A tyrosine on one helix of the phage gp6-like head-tail connector protein from Bacillota marks the site studied here, where hydrophobic side chains lie among acidic ones. The binder is a nanobody, numbered sequentially along its chain and not by an antibody scheme. All structures and outcomes below come from computer modelling, not from measurement.

Target sequence: MKISDVTIDDLKEYAHVYHNEDDKLFTSILAAGKSYIKGYTGLSIEKMDELEDITIVLFVLSNEMYDNRTFSVQDDKVNFVVKSILDMHSINLL

Starting nanobody: QVQLQESGGGLVQPGGSLRLSCAASGTDVEKSIMGWYRQAPGKERELVASILDYGKKLYAESVEGRFTISRDNVKNTLYLQMNSLKPEDTAMYYCRDLLDGSWGQGTQVTVSS

The predicted pose of the binder on its target:
Amino acid sequence: MKISDVTIDDLKEYAHVYHNEDDKLFTSILAAGKSYIKGYTGLSIEKMDELEDITIVLFVLSNEMYDNRTFSVQDDKVNFVVKSILDMHSINLL
Amino acid sequence: QVQLQESGGGLVQPGGSLRLSCAASGTDVEKSIMGWYRQAPGKERELVASILDYGKKLYAESVEGRFTISRDNVKNTLYLQMNSLKPEDTAMYYCRDLLDGSWGQGTQVTVSS
């Protein structure tokens, strides 16, 4: 699954959200998650689509952001998964 | 310590099927994020399939509709059912626990006539 193909319905399903009351929040979380990954790795969207394990990061980040109603990562295990995958692909290793 | 042991690789003809297994210890496959990666000669490891801690399954576009990831929580084992195998599926297949960062040793899959 390519990161560009992820919709808010995909994020809602992962979060076990079956109503539409938070759709604006999920739209913001989707955009924030992609921006975080892009800023971390320094990659283009086209390159990110070639690295389909980056899509795991988007799901994990988005669920963390939704659960906490924040745009930051607070869970240590979530932070480890994010860093482990993104560091593998990052050109911003400094 | 997490330990992962893959099995079920082998030589198969194009169009054939294989089922890979990954026996895990030191981790709970139900509560972790588990994945299968593969590495063909001269290429980087790439994600094939993953199952997230809430049970969501993700597939690489190249294998979607042909491969199925699953787990047996009683046996603490991750599976990859590979159907309609193609020569381009030839690779070393690795199990990974993404929450721990551990890799298995790999199992070879060769698709050749």

At the start, the nanobody's CDR2 covers target Tyr14, Ile56 and Phe59, its framework meets target Lys2 and Asp53, and its CDR3 reaches target Val81 and Ile85. Each design is made from the running best, initially this nanobody, and compared with it.

In CDR2, Tyr54 rests on target Tyr14, while Leu58 touches target Met1, Ile56 and Phe59. What do Y54S and L58P do together?

Prediction: The pair is expected to reduce affinity greatly and is dropped. No reliable bound structure emerges. Proline may disturb the backbone at 58, but its effect cannot be separated from that of serine.

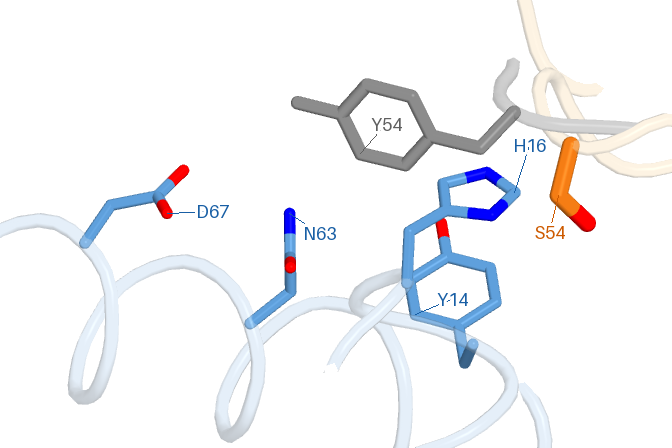
Y54S beside target Tyr14, His16, Asn63 and Asp67, with the old side chain gray, the new one orange and target residues blue. Each close-up shows one of several predicted models, with close polar atoms joined by dashes; some don't hold up in repeat predictions, and the text doesn't count them.

Leu99 in CDR3 lies against target Lys77 and Val81. How does L99K fare?

Prediction: It is expected to enhance affinity, and this design becomes the running best. Lys99 keeps both neighbours, and binder Ile33 now touches target Val81. Lysine's long hydrocarbon stem may stand in for leucine, though the contacts do not clearly explain a gain beside another lysine.

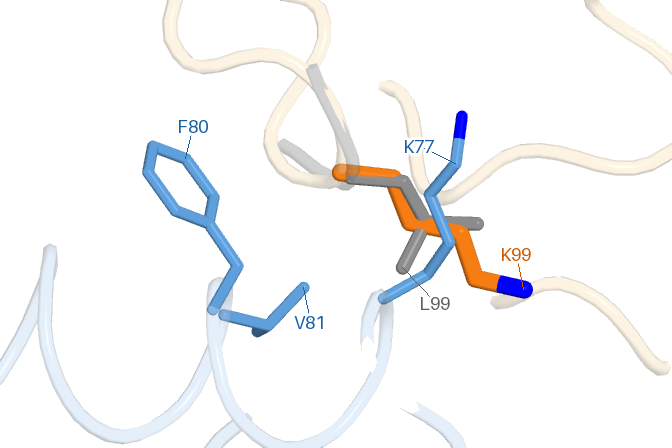
L99K with target Lys77, Phe80 and Val81.

Binder Leu58 contacts target Ile56 and Phe59, and Leu98 in CDR3 contacts target Ile85. What follows from L58I with L98R?

Prediction: Affinity is expected to be sharply reduced, so both leucines stay. The complex is too uncertain to read. A charge in hydrophobic surroundings at 98 is a plausible cause, as is branching near the backbone at 58.

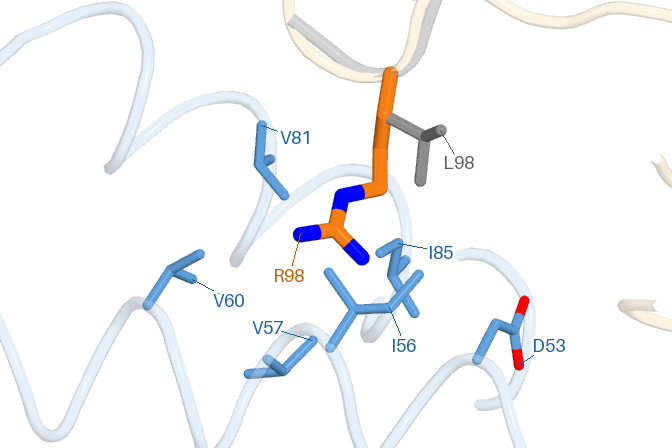
L98R, overlaid on the earlier design's pose, with target Asp53, Ile56, Val57, Val60, Val81 and Ile85.

In CDR2, Ser50 sits against target Ile56 and Tyr54 against target Tyr14. What is the effect of S50T and Y54N?

Prediction: Expected affinity is about the same, and neither is kept. Both new residues retain the old partners. Binder Lys56 gains a salt bridge to target Asp10 but leaves Tyr14, and binder Leu58 leaves target Ile56, changes that may offset each other.

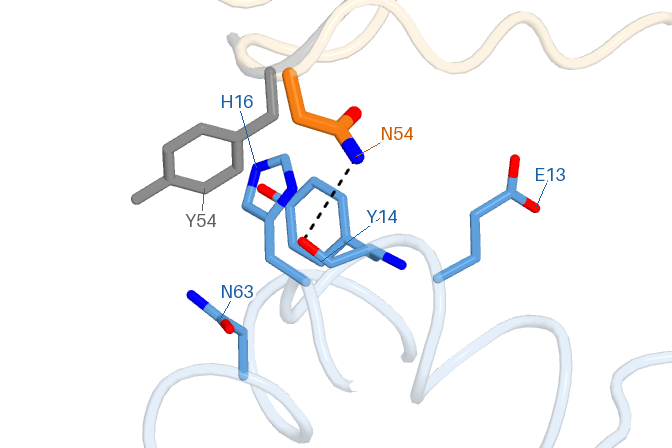
Y54N with target Glu13, Tyr14, His16 and Asn63.

Binder Tyr54 touches target Tyr14, and Tyr59, also in CDR2, shares a backbone hydrogen bond with target Met1. What about Y54F plus Y59L?

Prediction: The design is expected to leave affinity essentially unchanged and is set aside. Phe54 touches target Tyr14 and His16, and binder Leu58 adds target Thr55. Leu59 keeps the bond to Met1, as suits an interaction that uses only backbone atoms.

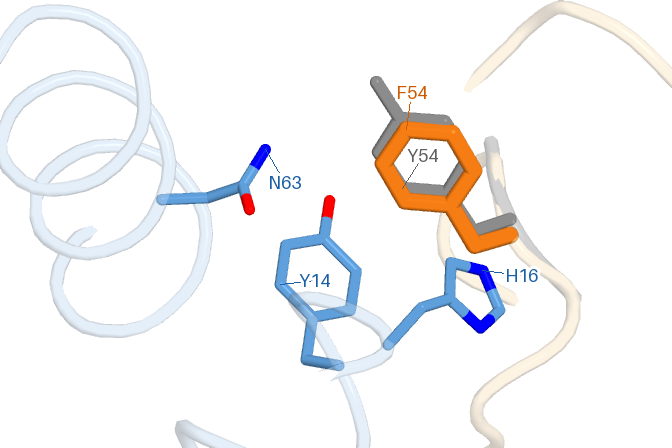
Y54F with target Tyr14, His16 and Asn63.

Leu52 in CDR2 nestles against target Tyr14 and Phe59, with binder Tyr54 also on Tyr14. How do L52I and Y54R compare with the running best?

Prediction: Little change in affinity is expected, and the running best stands. Ile52 adds target Ile56, and Arg54 stays on Tyr14. Binder Asp53 loses its hydrogen bond to that tyrosine, and binder Lys56 its salt bridge to target Glu13, so extra packing may balance lost polar contacts.

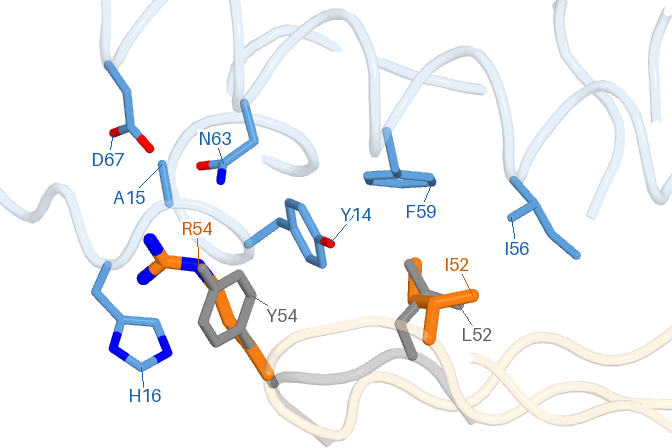
L52I and Y54R with target Tyr14, His16, Ile56, Phe59 and Asn63.

What happens when Y54F alone removes the hydroxyl from the binder ring that rests on target Tyr14?

Prediction: Predicted affinity holds roughly steady, and the substitution is not adopted. Phe54 still lies on Tyr14, suggesting that the hydroxyl contributes little.

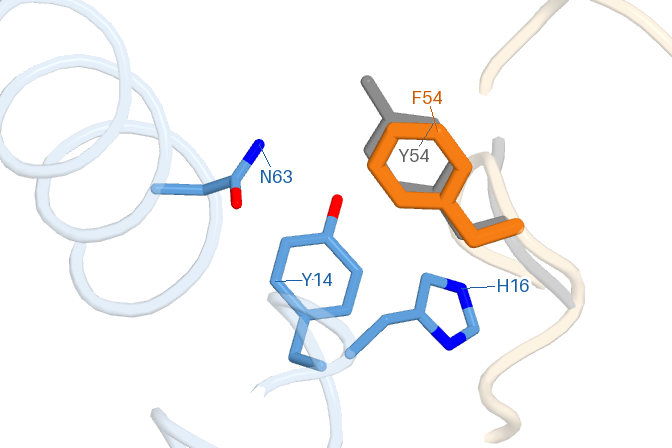
Y54F near target Tyr14, His16 and Asn63.

Binder Tyr54 meets target Tyr14, and binder Lys99 meets target Lys77 and Val81. What comes of Y54H with K99R?

Prediction: No appreciable shift in affinity is expected, so neither carries forward. His54 touches target Tyr14 and His16 and hydrogen-bonds to the Tyr14 backbone, while Arg99 keeps only Val81. A new hydrogen bond evidently need not improve a design overall.

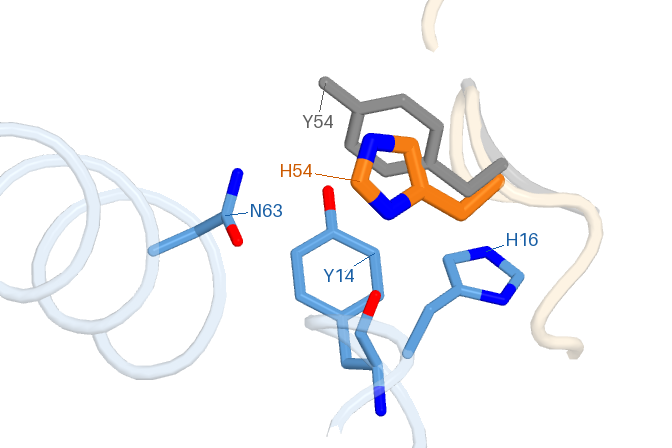
Y54H with target Tyr14, His16 and Asn63.

With binder Tyr54 on target Tyr14 and binder Leu98 on target Ile85, what do Y54T and L98F bring?

Prediction: Together they are expected to enhance affinity, and both enter the running best. Thr54 stays on Tyr14, while Phe98 spans target Ile56 and Ile85. Binder Tyr37 reaches target Met88, and binder Lys56 trades target Tyr14 for a salt bridge to Asp10, although binder Leu47 and Ser50 ease off Ile56. The larger ring may fill the hydrophobic space better, but neither substitution is tested alone.

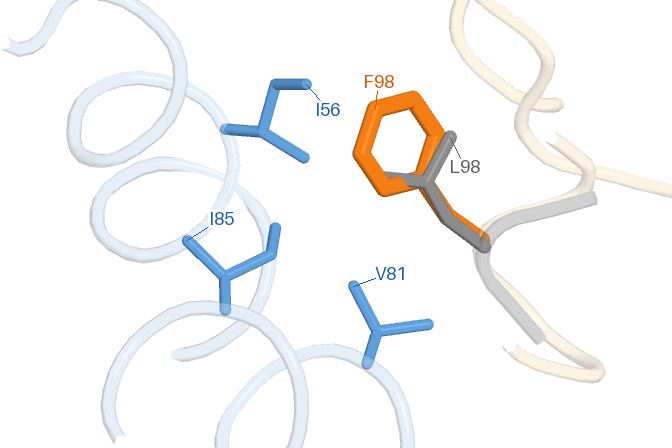
L98F with target Ile56, Val81 and Ile85.

Binder Leu52 now contacts target Tyr14, Ile56 and Phe59. What does L52I do by itself?

Prediction: This substitution is expected to reduce affinity, and leucine remains. Ile52 misses target Ile56, which binder Leu47 and Leu58 pick up, and binder Tyr37 loses target Met88. Isoleucine did reach Ile56 in the earlier, neutral design with Y54R, so its fit probably depends on the surrounding residues.

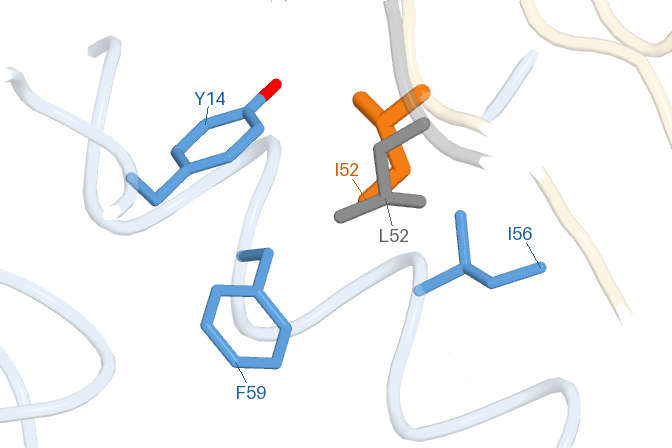
L52I with target Tyr14, Ile56 and Phe59.

Binder Leu52 has those same partners, while Lys56 in CDR2 lies on target Phe59 and forms salt bridges with Asp10 and Glu13. Where do L52E and K56R lead?

Prediction: A large reduction in affinity is expected, and the design is discarded. Glu52 touches and hydrogen-bonds to target Tyr14 but gives up Ile56 and Phe59. Arg56 lies on Tyr14 and Phe59 without either salt bridge, and binder Asp53 and Thr54 lose their hold on Tyr14. Both the charge in a hydrophobic spot and the broken ion pairs could be responsible.

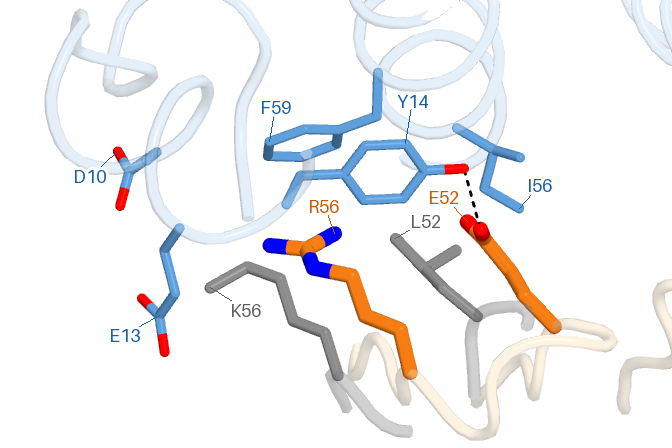
L52E and K56R with target Asp10, Glu13, Tyr14, Ile56 and Phe59.

In CDR3, Arg96 only grazes target Ser84 and Met88, while Phe98 presses on target Ile56 and Ile85. How does a design with R96F and F98T perform?

Prediction: It is expected to reduce affinity markedly and goes no further. Phe96 merely brushes Ser84, and Thr98 hardly reaches target Phe80 and Val81. Binder Lys56 also loses its salt bridge to target Asp10. Lost hydrophobic bulk at 98 is a likely contributor, though removing Arg96 may matter too.

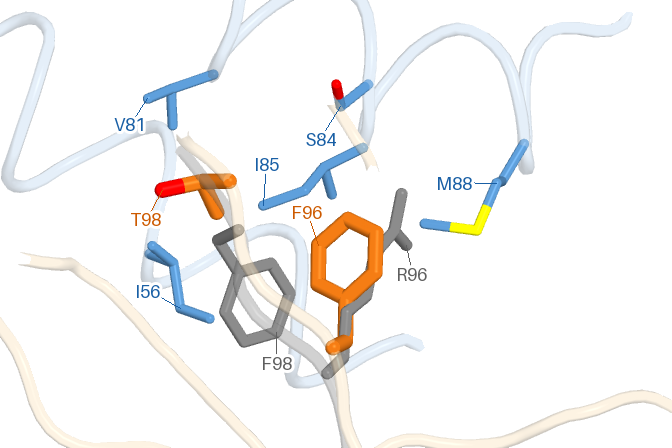
R96F and F98T with target Ile56, Val81, Ser84, Ile85 and Met88.

Ile33 in CDR1 lightly touches target Tyr14, Ile56 and Val60, and Gly101 in CDR3 skims target Phe80. What results from I33L and G101L?

Prediction: The substitutions are expected to reduce affinity and are not kept. Leu33 settles against target Ile56 and Val81, Leu101 meets Phe80, and binder Arg96 hydrogen-bonds to target Ser84. These added contacts do not explain the loss.

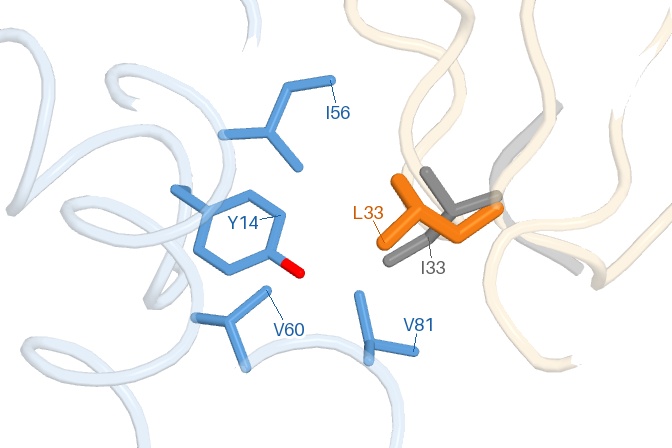
I33L with target Tyr14, Ile56, Val60 and Val81.

Binder Ile33 remains just within reach of target Tyr14, Ile56 and Val60. What if the substitution is I33K?

Prediction: Lysine here is expected to reduce affinity severely, so Ile33 stays. No dependable binding arrangement is found. The neighbourhood is largely hydrophobic, and a charged group would probably lose water there without gaining a partner.

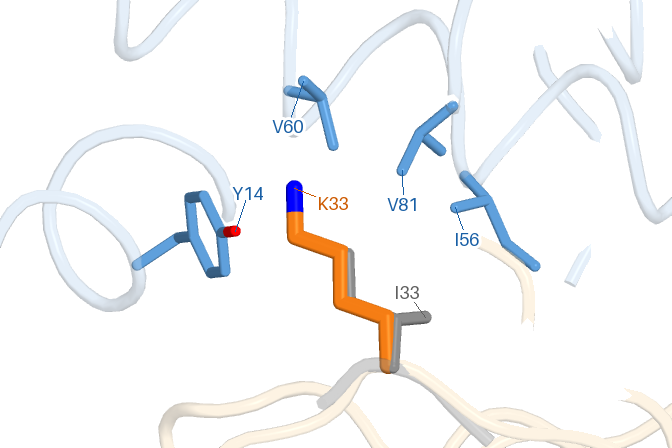
I33K, overlaid on the earlier design's pose, with target Tyr14, Ile56, Val60 and Val81.

Binder Ser50 now makes only glancing contact with target Ile56, and binder Thr54 rests on target Tyr14. What do S50V and T54K change?

Prediction: Enhanced affinity is expected, making this the running best. Val50 sits against Ile56, while Lys54 keeps Tyr14 and adds a backbone hydrogen bond with target His16 and a hydrogen bond to Asn63. Nearby packing shifts: binder Leu47 regains Ile56 as Leu52 loses it, and binder Lys56 settles on target Asp10 and Tyr14. Valine plausibly suits its hydrophobic neighbour and lysine the polar rim, but their shares are unknown.

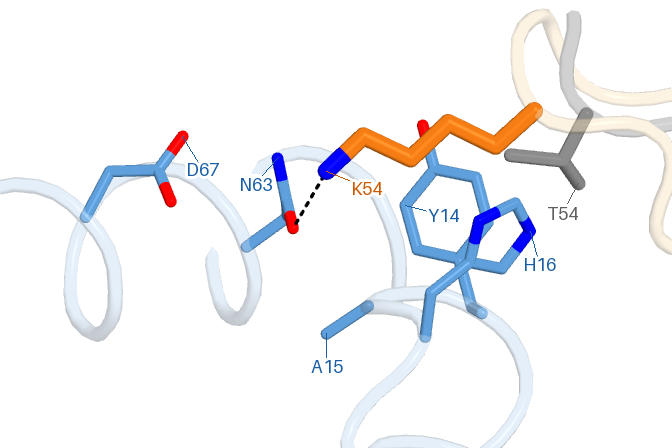
T54K with target Tyr14, Ala15, His16, Asn63 and Asp67.

Binder Val50 lies against target Ile56. How does V50W turn out?

Prediction: Tryptophan is expected to reduce affinity greatly, and valine is retained. Trp50 still touches Ile56, but binder Lys56 loses its packing and salt bridge with target Asp10. Since serine, threonine and valine are all accommodated, the ring is probably too large for this position.

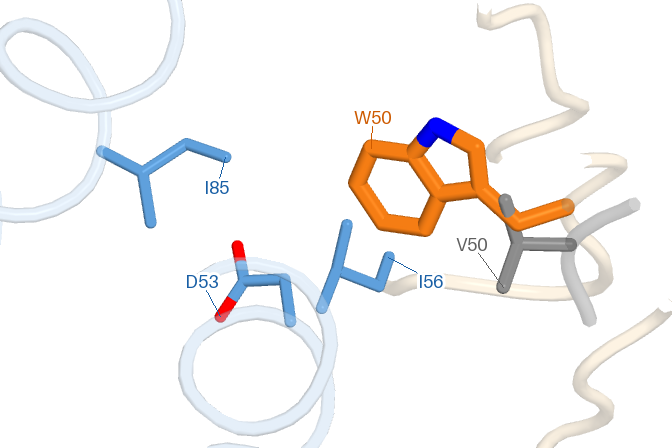
V50W with target Asp53, Ile56 and Ile85.

Binder Lys54 touches target Tyr14 and hydrogen-bonds with His16 and Asn63. What does K54R do?

Prediction: Affinity is expected to stay much the same, and Lys54 is kept. Arg54 preserves the Tyr14 and His16 contacts but not the bond to Asn63, while binder Leu52 regains target Ile56. The Asn63 bond therefore seems dispensable.

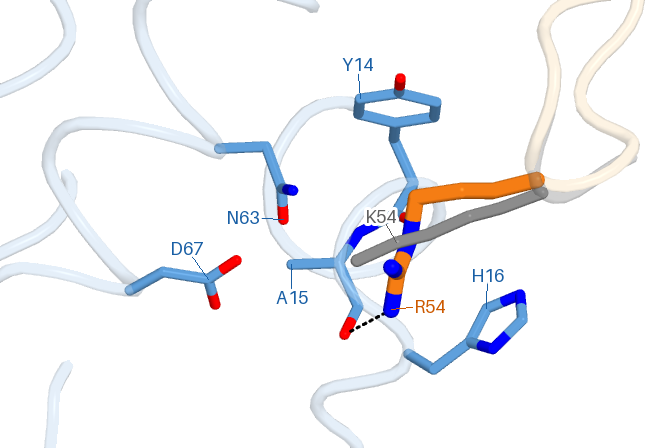
K54R with target Tyr14, Ala15, His16, Asn63 and Asp67.

The best design overall differs from the start by S50V, Y54K, L98F and L99K. Together these are expected to enhance affinity greatly, and the interface is modelled with confidence.

Final nanobody: QVQLQESGGGLVQPGGSLRLSCAASGTDVEKSIMGWYRQAPGKERELVAVILDKGKKLYAESVEGRFTISRDNVKNTLYLQMNSLKPEDTAMYYCRDFKDGSWGQGTQVTVSS

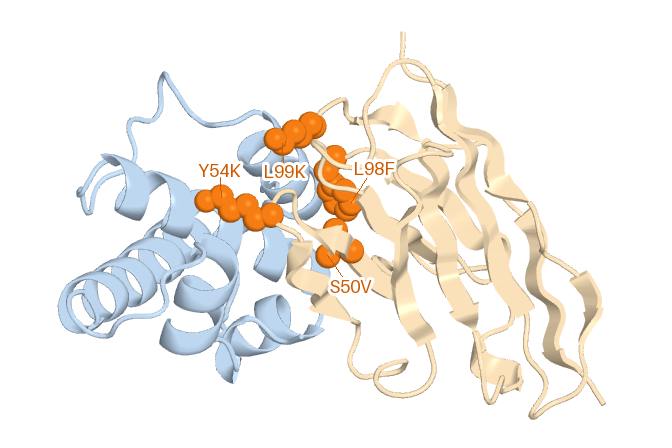
The whole final complex, with the target pale blue, the binder pale orange and side chains that differ from the start as orange spheres.

The predictions favor a binder that covers target Tyr14, Ile56, Phe59, Val81 and Ile85 with well-fitted hydrophobic side chains: isoleucine at 33, a small residue such as valine at 50, leucine at 52 and 58, and phenylalanine at 98. Support for Val50, Leu58 and Phe98 comes largely from paired substitutions. Around this core, binder Lys56 pairs with target Asp10 and Glu13, binder Asp53 hydrogen-bonds to target Tyr14, and lysine is preferred to leucine at 99. In the framework, Tyr37 and Leu47 meet target Asp53 and Glu61 pairs with target Lys2, though no design varies them. Position 54 accepts many side chains, provided, it seems, that they still reach Tyr14.

The predictions argue against lysine at 33 and a bulky ring at 50. Designs that bring charge to 52 or 98, shrink 98, or replace Leu58 also fare badly, although each carries a second substitution. Side chains that match the shape of the hydrophobic core, with charges kept to its rim, are favored over simply adding contacts.